Substitutions in a minibinder against a putative Frankiaceae phosphatase

The target is a putative phosphatase from Frankiaceae, or possibly one domain of it.

Target sequence: MLFLDFDGVICDAFTECAVVAWHGYRPAPPGAAPTLDGAVLPDRFVADFRRIRPYARTLGGFLVAHHPDAGTVDSQEGYDRLFAAFEPADVADFERRATAVRTRLRLSSPRRWLDVHQVYPQVGVAMARHHGRVVVVTAKDAVSAGEILAHHGLRGHVAEIIGDCADKPAAINAARERSGRPDRVLFVDDNLDNVLGAVRAGVPSRWARWGYHTAEHVRRAGAESVSPIELAELAGLTV

Starting binder sequence: MIKFDPDERNEVIADLLRQFLKENGKGISFFDSDDMDDDDYLKLLEFLKKKLGVSPTRATNYLLDFWDSGKAAEYLRRR

Structure prediction before any mutation:
């Protein structure tokens, strides 16, 4: 059985996340309605968002991209320090407003919203090789993940979507039991902490090298003996 | 989470949308134009969260299903 994270493993949602983080910020710049065209975003903001995205765990955490020192982030500790500088009420307000922007875009431009979620090259090959034995394990809601997969013709390969997942190792081990304890299991996630936690819970896991990460994550993976996997290797693998 | 069949769910959604419009002094055309700004969407999500007890993401999924039904205008006009 092949267990896959969604964001940063199957699908690149960078542009959608940057758009909602930009338009959700207050005080709002005057003028235009939100758009899914990432080219309208200031180059400085896109650079800051790209730098912090690998460290952010929640939509509210994207607020750090608006911090004046966002361009200095080069570690989880540096990110966490900037995040802690925001008042919890300001984080909650940002999250609500970014969510409302997302709702507006999903309702006004549903096909474009699906289009901006791009499947990584060759991930479809890996999913097809595991047809009916792919389980998606994601913090994202299962409905959105399912719609994005269907939009790309990949939903039919997926046996189960475990959405809104707070404890990936527990969810994976429960799914293993429901499936009659398959001889071979692999979990793939682009988040090092998720990979390390899953390995500690007895889930064979590898770190997706094509997802959201920094040079600091590469060094840390080496130091912690995390098993990386490249996209071409995933496409040739049979679990 | 609402576990109704799609028609029953969409009738519930339509009733709530009519109530939202009434409370804000708006007609049905409010949803068909670019009259709704980001603050209006925030108010709508907070209204639906309060009425349905669901997350903003779940409320959005219900709204998407409602509009994708092909019957949104019919539901809204017919009580």
């Amino acid at each position: 059985m092949l267990f896959l994270d969604f964001d940063g493993v199957i699908c690149d949602a960078f542009t959608e996340c940057a758009v909602v983080a930009w338009h959700g910020y207050r005080p709002a710049p005057p003028g235009a309605a939100p758009t899914l065209d990432g080219a309208v975003l200031p180059d400085r903001f896109v650079a800051d968002f790209r730098r912090i995205r690998p460290y952010a765990r929640t939509l509210g955490g994207f607020l750090v991209a608006h911090h004046p020192d966002a361009g200095t982030v080069d570690s989880q500790e540096g990110y966490d320090r900037l995040f802690a500088a925001f008042e919890p009420a300001d984080v909650a307000d940002f999250e609500r407003r970014a969510t409302a922007v997302r709702t507006r875009l999903r309702l006004s431009s549903p096909r474009r919203w699906l289009d901006v979620h791009q499947v990584y090259p060759q991930v479809g090959v890996a999913m097809a090789r595991h047809h009916g034995r792919v389980v998606v394990v994601t913090a994202k809601d299962a409905v959105s993940a399912g719609e994005i997969l269907a939009h790309h013709g990949l939903r039919g390969h997926v046996a189960e979507i475990i959405g809104d997942c707070a404890d990936k190792p527990a969810a994976i081990n429960a799914a293993r039991e429901r499936s009659g304890r398959p001889d071979r299991v692999l979990f793939v996630d682009d988040n090092l902490d998720n990979v390390l936690g899953a390995v500690r819970a007895g889930v064979p896991s590898r770190w997706a090298r094509w997802g959201y990460h920094t040079a600091e994550h590469v060094r840390r993976a080496g130091a912690e003996s995390v098993s990386p996997i490249e996209l071409a290797e995933l496409a040739g693998l049979t679990v | 989470m609402i576990k109704f069949d799609p028609d029953e769910r969409n009738e519930v959604i339509a009733d709530l949308l009519r109530q939202f419009l009434k409370e804000n002094g708006k007609g049905i055309s409010f949803f068909d134009s670019d009259d709704m700004d980001d603050d209006d969407y925030l108010k709508l999500l907070e209204f639906l969260k309060k009425k349905l007890g669901v997350s903003p993401t779940r409320a959005t999924n219900y709204l998407l299903d409602f509009w994708d039904s092909g019957k949104a205008a019919e539901y809204l006009r017919r009580r």

All structures and effects on binding described here are computed, and none has been tested by experiment.

The first candidate carries T60→I + N61→H in binder helix 3. T60 hydrogen-bonds to target T103 and lies against R106, while N61 hydrogen-bonds to target R106 and D141 and touches V143. Predicted binding is sharply reduced. The binder cannot be placed reliably, perhaps because two compact polar side chains give way to larger ones. The starting binder remains the working design.

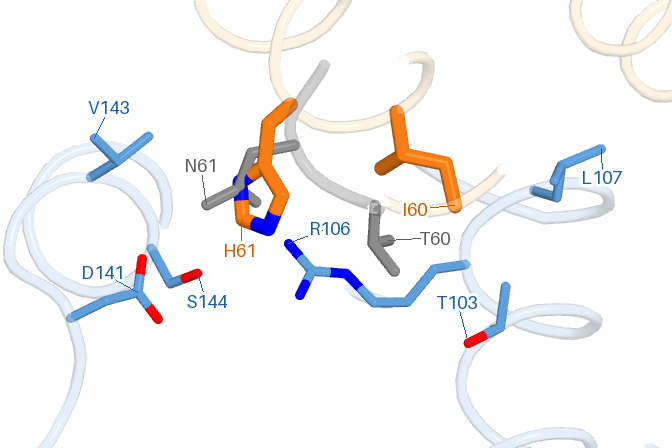
T60→I + N61→H near target T103, R106 and D141, with old side chains gray, new ones orange and target residues blue. Only one of the repeated predictions is pictured each time, with dashes for its possible hydrogen bonds; the text counts only contacts that most of the models share.

The next candidate, D37→Q + T60→F, changes a binder loop residue that grazes target R104 and the threonine bonded to target T103. Predicted binding is greatly reduced, and no dependable complex emerges. A phenyl ring may be too bulky for the space beside target T103 and R106.

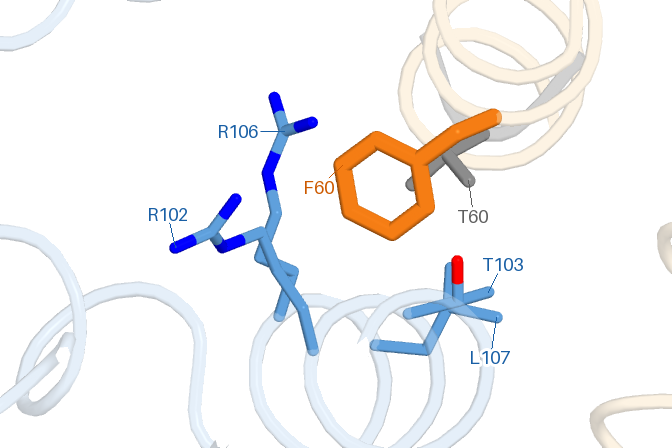
T60→F, overlaid on the earlier pose, with target T103, R106 and L107.

In Y41→R + L64→M, the helix 2 tyrosine being replaced rests on target R104 and L107, and the helix 3 leucine on target R106 and L107. The result is much reduced predicted binding, with an uncertain placement. Arginine would bring positive charge next to target R104, and both new side chains are flexible, possibly making a poorer cover for L107.

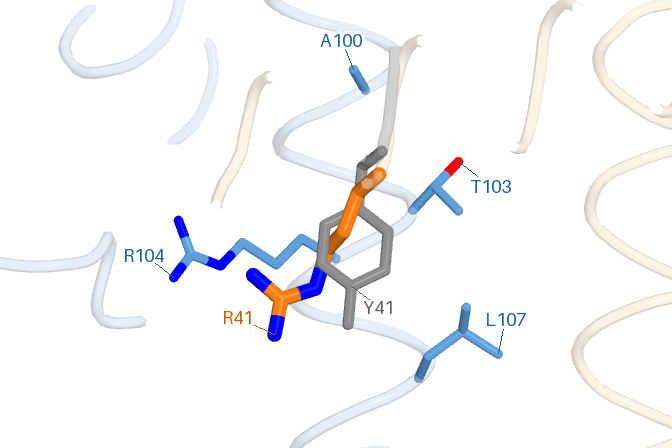
Y41→R, overlaid on the earlier pose, with target T103, R104 and L107.

L45→F + T57→L alters both contact helices. Binder L45 sits against target T99, A100 and T103, and binder T57 against target D141. Predicted binding is strongly reduced. Without a settled pose the cause is open: phenylalanine may hold the helices too far apart, or leucine may shield the D141 carboxylate from water without offering a hydrogen bond.

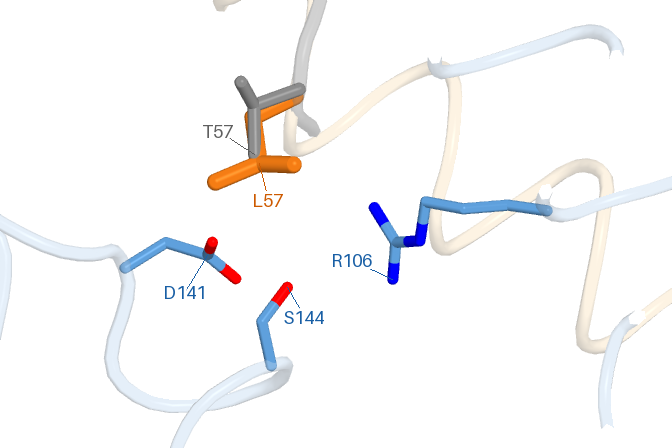
T57→L, overlaid on the earlier pose, with target R106, D141 and S144.

D39→L + Y41→R replaces the binder aspartate that forms a salt bridge with target R97, along with the tyrosine on target R104 and L107. Here predicted binding is severely reduced and the complex is poorly defined. Removing an acid and adding a base probably makes helix 2 less compatible with this arginine-rich surface.

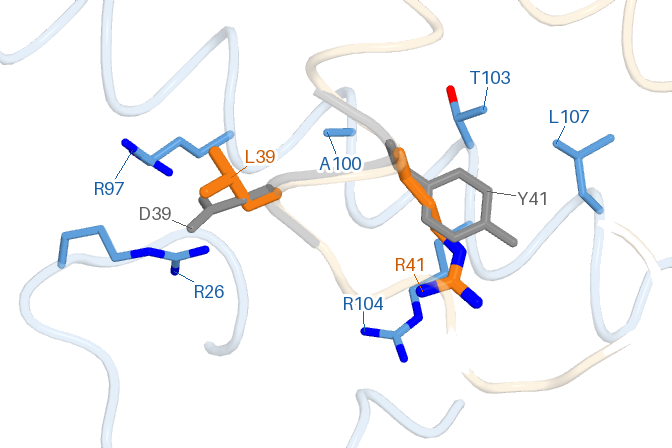
D39→L + Y41→R, overlaid on the earlier pose, with target R26, R97, R104 and L107.

Another candidate combines R58→L + N61→F. Binder R58 has no lasting contact with the target, whereas N61 links target R106 and D141. Predicted binding is reduced by a wide margin, with no reliable binding mode. Position 61 is the likelier cause, since a phenyl ring cannot reproduce an amide's hydrogen bonds.

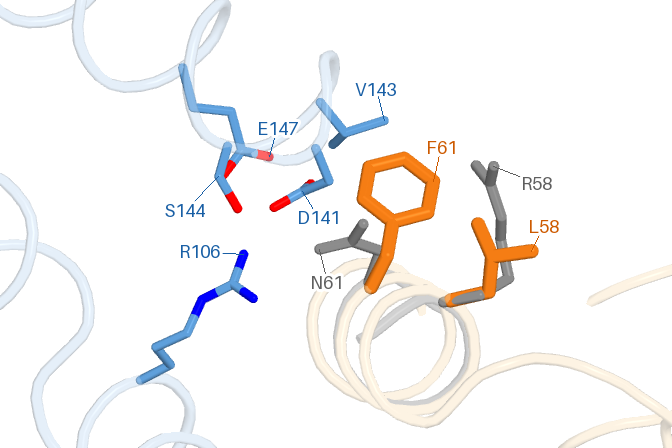
R58→L + N61→F, overlaid on the earlier pose, with target R106, D141 and V143.

L45→F + L64→Y puts aromatic rings in place of the binder leucines that meet target T99, A100 and T103 and target R106 and L107, respectively. Predicted binding is far reduced, and the binder's position is unresolved. L45→F has now fared badly with different partners, suggesting limited room there, although tyrosine could also crowd its site.

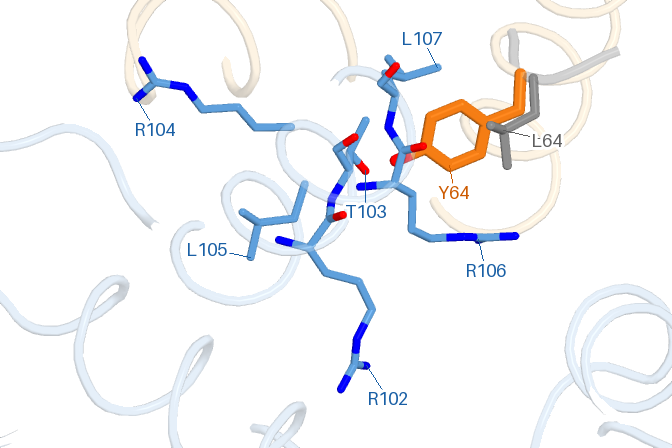
L64→Y, overlaid on the earlier pose, with target R106 and L107.

With N61→K + L64→Q, the substitutions fall on the binder asparagine bonded to target R106 and D141 and the leucine covering target L107. A large reduction in predicted binding follows, without a trustworthy pose. Lysine could pair with D141 but might be repelled by R106, and glutamine is a polar partner for the nonpolar L107.

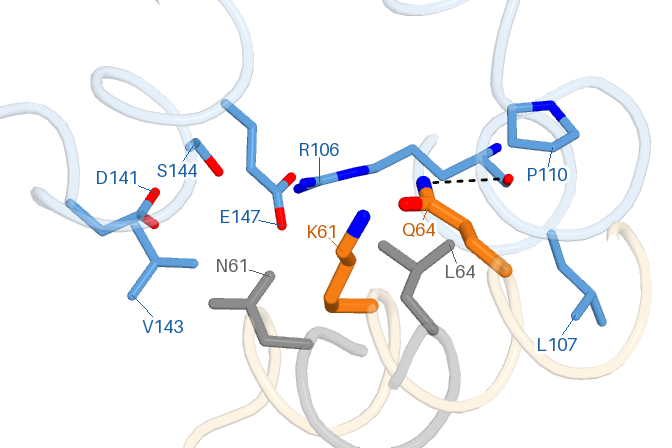
N61→K + L64→Q with target R106, L107, D141 and V143.

T57→L + Y75→F changes the binder threonine beside target D141 and a helix 4 tyrosine with no persistent target contact. Predicted binding is heavily reduced, and the modeled placement is unreliable. The recurrence of T57→L points to a poor match between leucine and the target acid, though an effect of Y75→F on the binder's fold is not excluded.

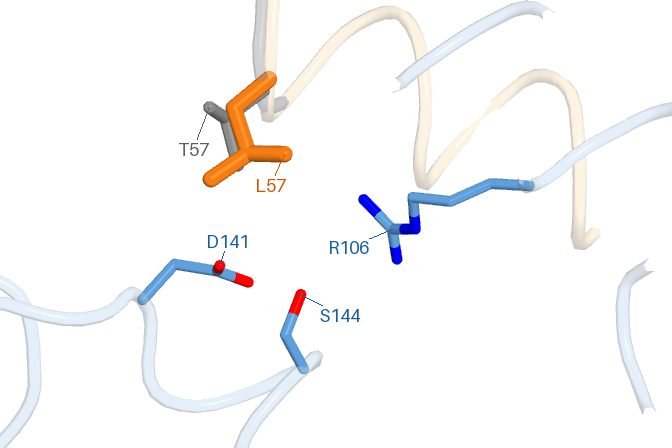
T57→L, overlaid on the earlier pose, with target R106, D141 and S144.

The following candidate is D38→I + D68→N. Binder D38, in helix 2, forms salt bridges with target R26 and R104 and touches P34, while D68 makes no regular contact. Predicted binding is improved, and this becomes the working design. I38 gives up the salt bridges and nestles against target P34, V101 and R104, binder Y41 gains contact with target T103, and N68 stays clear of the target. Exposed salt bridges often contribute little, so covering nonpolar surface may be worth more here, although the two substitutions are not tested separately.

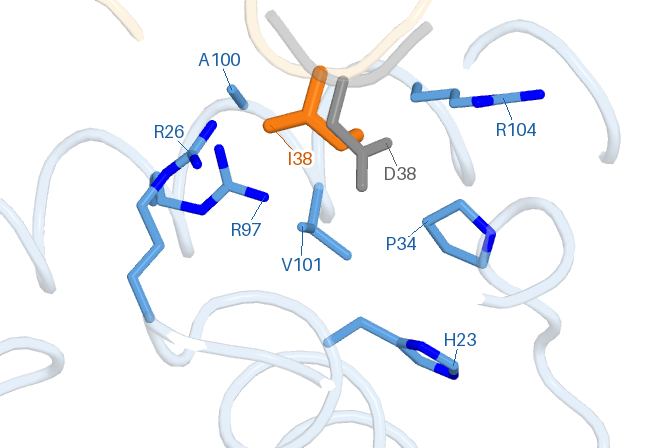
D38→I with target R26, P34, V101 and R104.

On this background, P56→I + T60→S replaces the helix 3 proline that contacts target T99 and the threonine against target T103 and R106. Predicted binding is greatly reduced. I56 reaches target R96 as well as T99, and binder E46 gains a salt bridge to R96. S60 keeps the hydrogen bond to T103 but loses threonine's packing, while binder Y41 parts from target T103 and binder L63 from target L107. The missing methyl group may loosen the center of the interface, and the candidate is set aside.

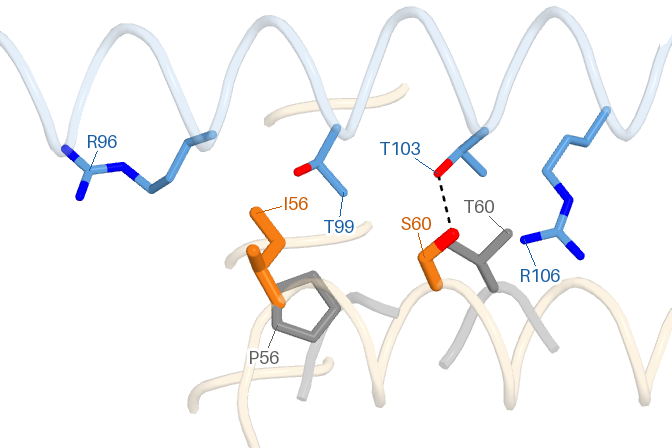
P56→I + T60→S with target R96, T99, T103 and R106.

S33→P + L64→V pairs a binder loop serine that has no stable target contact with the leucine on target R106 and L107. The candidate shows improved predicted binding, and both substitutions enter the working design. P33 settles against target L107 and S108, and V64 keeps the leucine's partners. Binder D34 gains a backbone hydrogen bond with target R104 and binder Y41 reaches target A100, while I38 loses target P34. Proline may steady the loop, and the smaller valine may allow a closer approach.

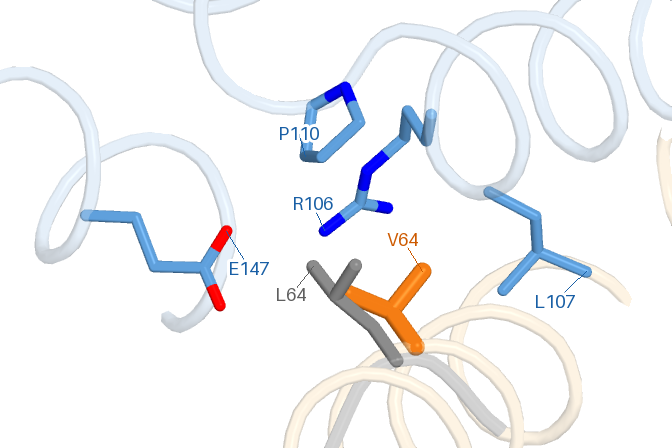
L64→V with target R106, L107 and P110.

In helix 2, L45→N + E46→S replaces the binder leucine on target T99, A100 and T103 and a glutamate that only brushes target R96. Predicted binding is drastically reduced, and no well-defined complex is obtained. Asparagine offers less nonpolar surface than leucine and is a weaker helix former, either of which could matter.

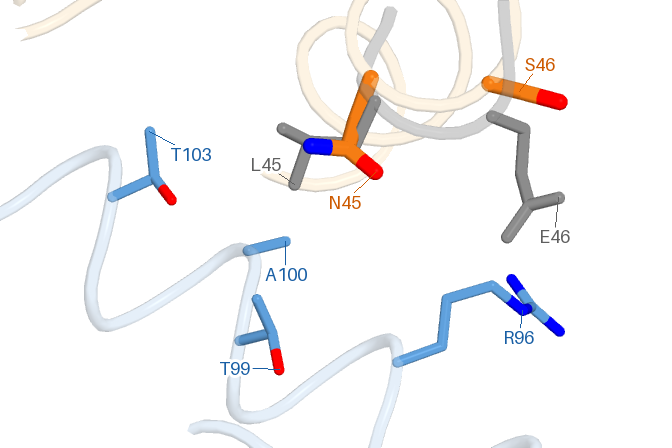
L45→N + E46→S with target R96, T99, A100 and T103.

D35→N + D65→E concerns a binder loop aspartate with no sustained contact and a helix 3 aspartate close to the like charge of target E147. Predicted binding is essentially unchanged. N35 remains unengaged, and E65 just reaches target V143. Binder P33 loses target L107, binder Y41 loses target T103, and the backbone bond between binder D34 and target R104 disappears. Any relief of repulsion may be offset by these losses, or all the effects may be small. The working design is retained.

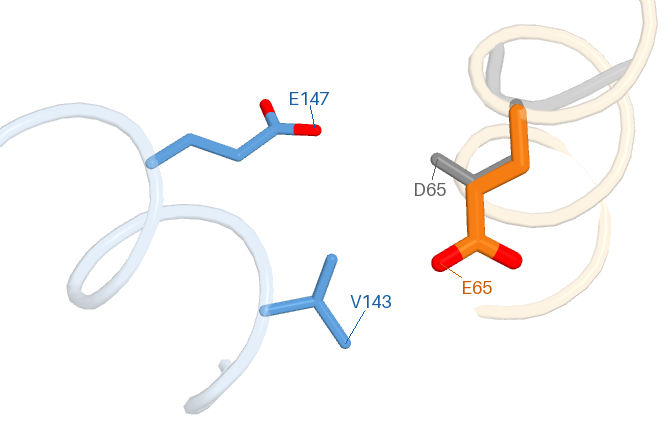
D65→E with target V143 and E147.

L45→V + N61→W shrinks the binder residue facing target T99, A100 and T103 and enlarges the one bonded to target R106 and D141. Predicted binding is very much reduced, leaving the pose in doubt. Valine may fall short of the target helix, and tryptophan, like the other replacements at position 61, probably cannot match the size and bonding pattern of asparagine.

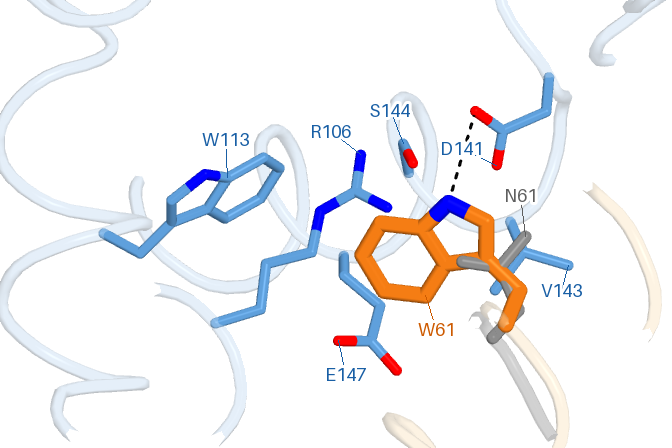
N61→W with target R106, D141, V143 and S144.

In the binder loop, P33→E + D34→I replaces the proline on target L107 and S108 and the aspartate that shares a backbone hydrogen bond with target R104. Predicted binding is reduced, so neither is kept. E33 makes no lasting contact, and I34 takes over L107 and S108. Since that patch is still covered, the cost may lie in a more mobile or shifted loop.

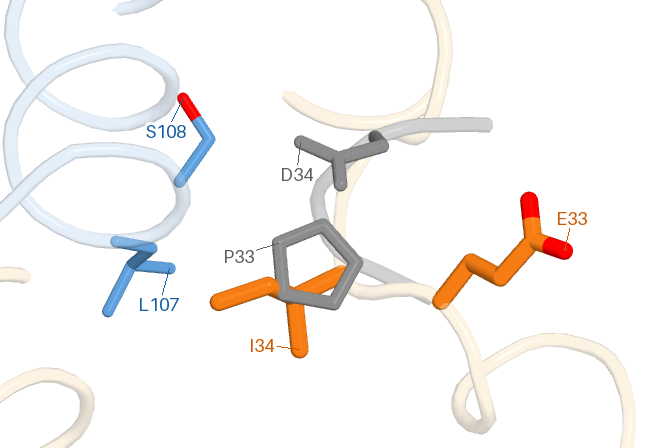
P33→E + D34→I with target L107 and S108, the earlier binder overlaid on the new pose.

L42→V + P56→I changes the helix 2 leucine against target R96, R97 and A100 and the proline that now only skims target T99. Predicted binding is improved, and both are carried forward. V42 keeps R96 and R97 but leaves A100, and I56 remains marginal. Binder I38 gains target P34 and R97, and binder D39 adds a salt bridge to target R26, while binder T60 loses its hydrogen bond to target T103 and its contact with R106. The shorter valine may let helix 2 seat more closely. This outcome also suggests that T60→S was the liability when paired with P56→I, although the backgrounds differ.

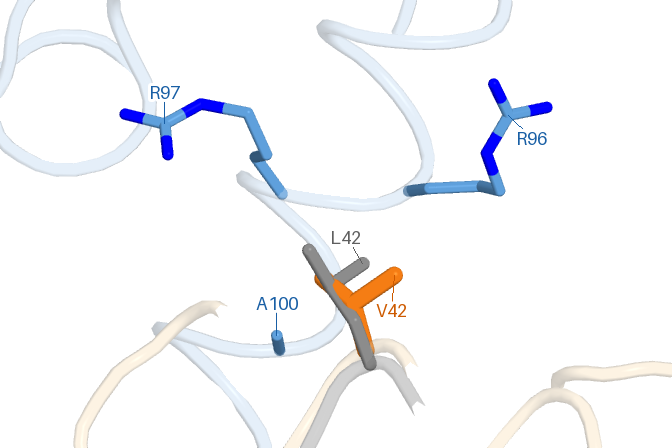
L42→V with target R96, R97 and A100.

This last candidate is the best overall, carrying S33→P + D38→I + L42→V + P56→I + L64→V + D68→N. Its predicted binding is greatly improved over the start, and its interface is modeled with confidence. In this complex binder N68 also hydrogen-bonds to the backbone of target R106 and touches P110.

Final binder sequence: MIKFDPDERNEVIADLLRQFLKENGKGISFFDPDDMDIDDYVKLLEFLKKKLGVSITRATNYLVDFWNSGKAAEYLRRR

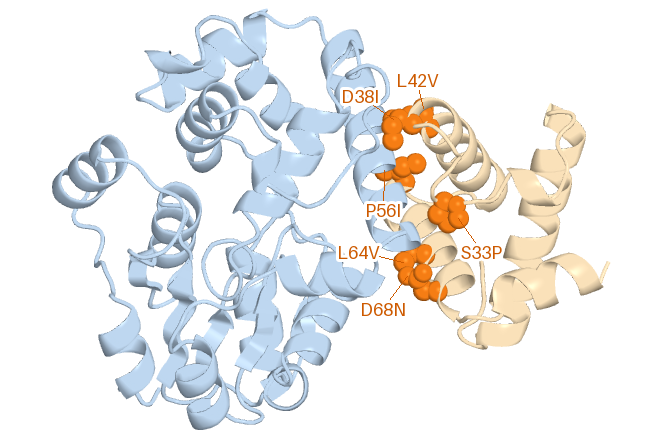
The final complex, with the target pale blue, the binder pale orange and side chains that differ from the start as orange spheres.

The predictions favor a binder that covers the target helix from R96 to S108 with closely fitting, mostly nonpolar side chains. On binder helix 2, these are isoleucine at 38 against target P34, V101 and R104, tyrosine at 41 across A100, T103, R104 and L107, valine at 42 beside R96 and R97, and leucine at 45 on T99 and T103. Target L107 is surrounded by binder P33, Y41, L63, V64 and W67. Polar residues are favored where they have specific partners: binder D39 with target R26 and R97, T57 beside D141, and N61 between R106 and D141. Threonine at 60 appears to matter more for its shape than for its hydrogen bond.

The predictions disfavor arginine at binder position 41, leucine at 57, anything longer or more polar than leucine at 64, and every replacement tried at 45, 60 and 61. Because all substitutions are made in pairs, each preference for a single position remains an inference.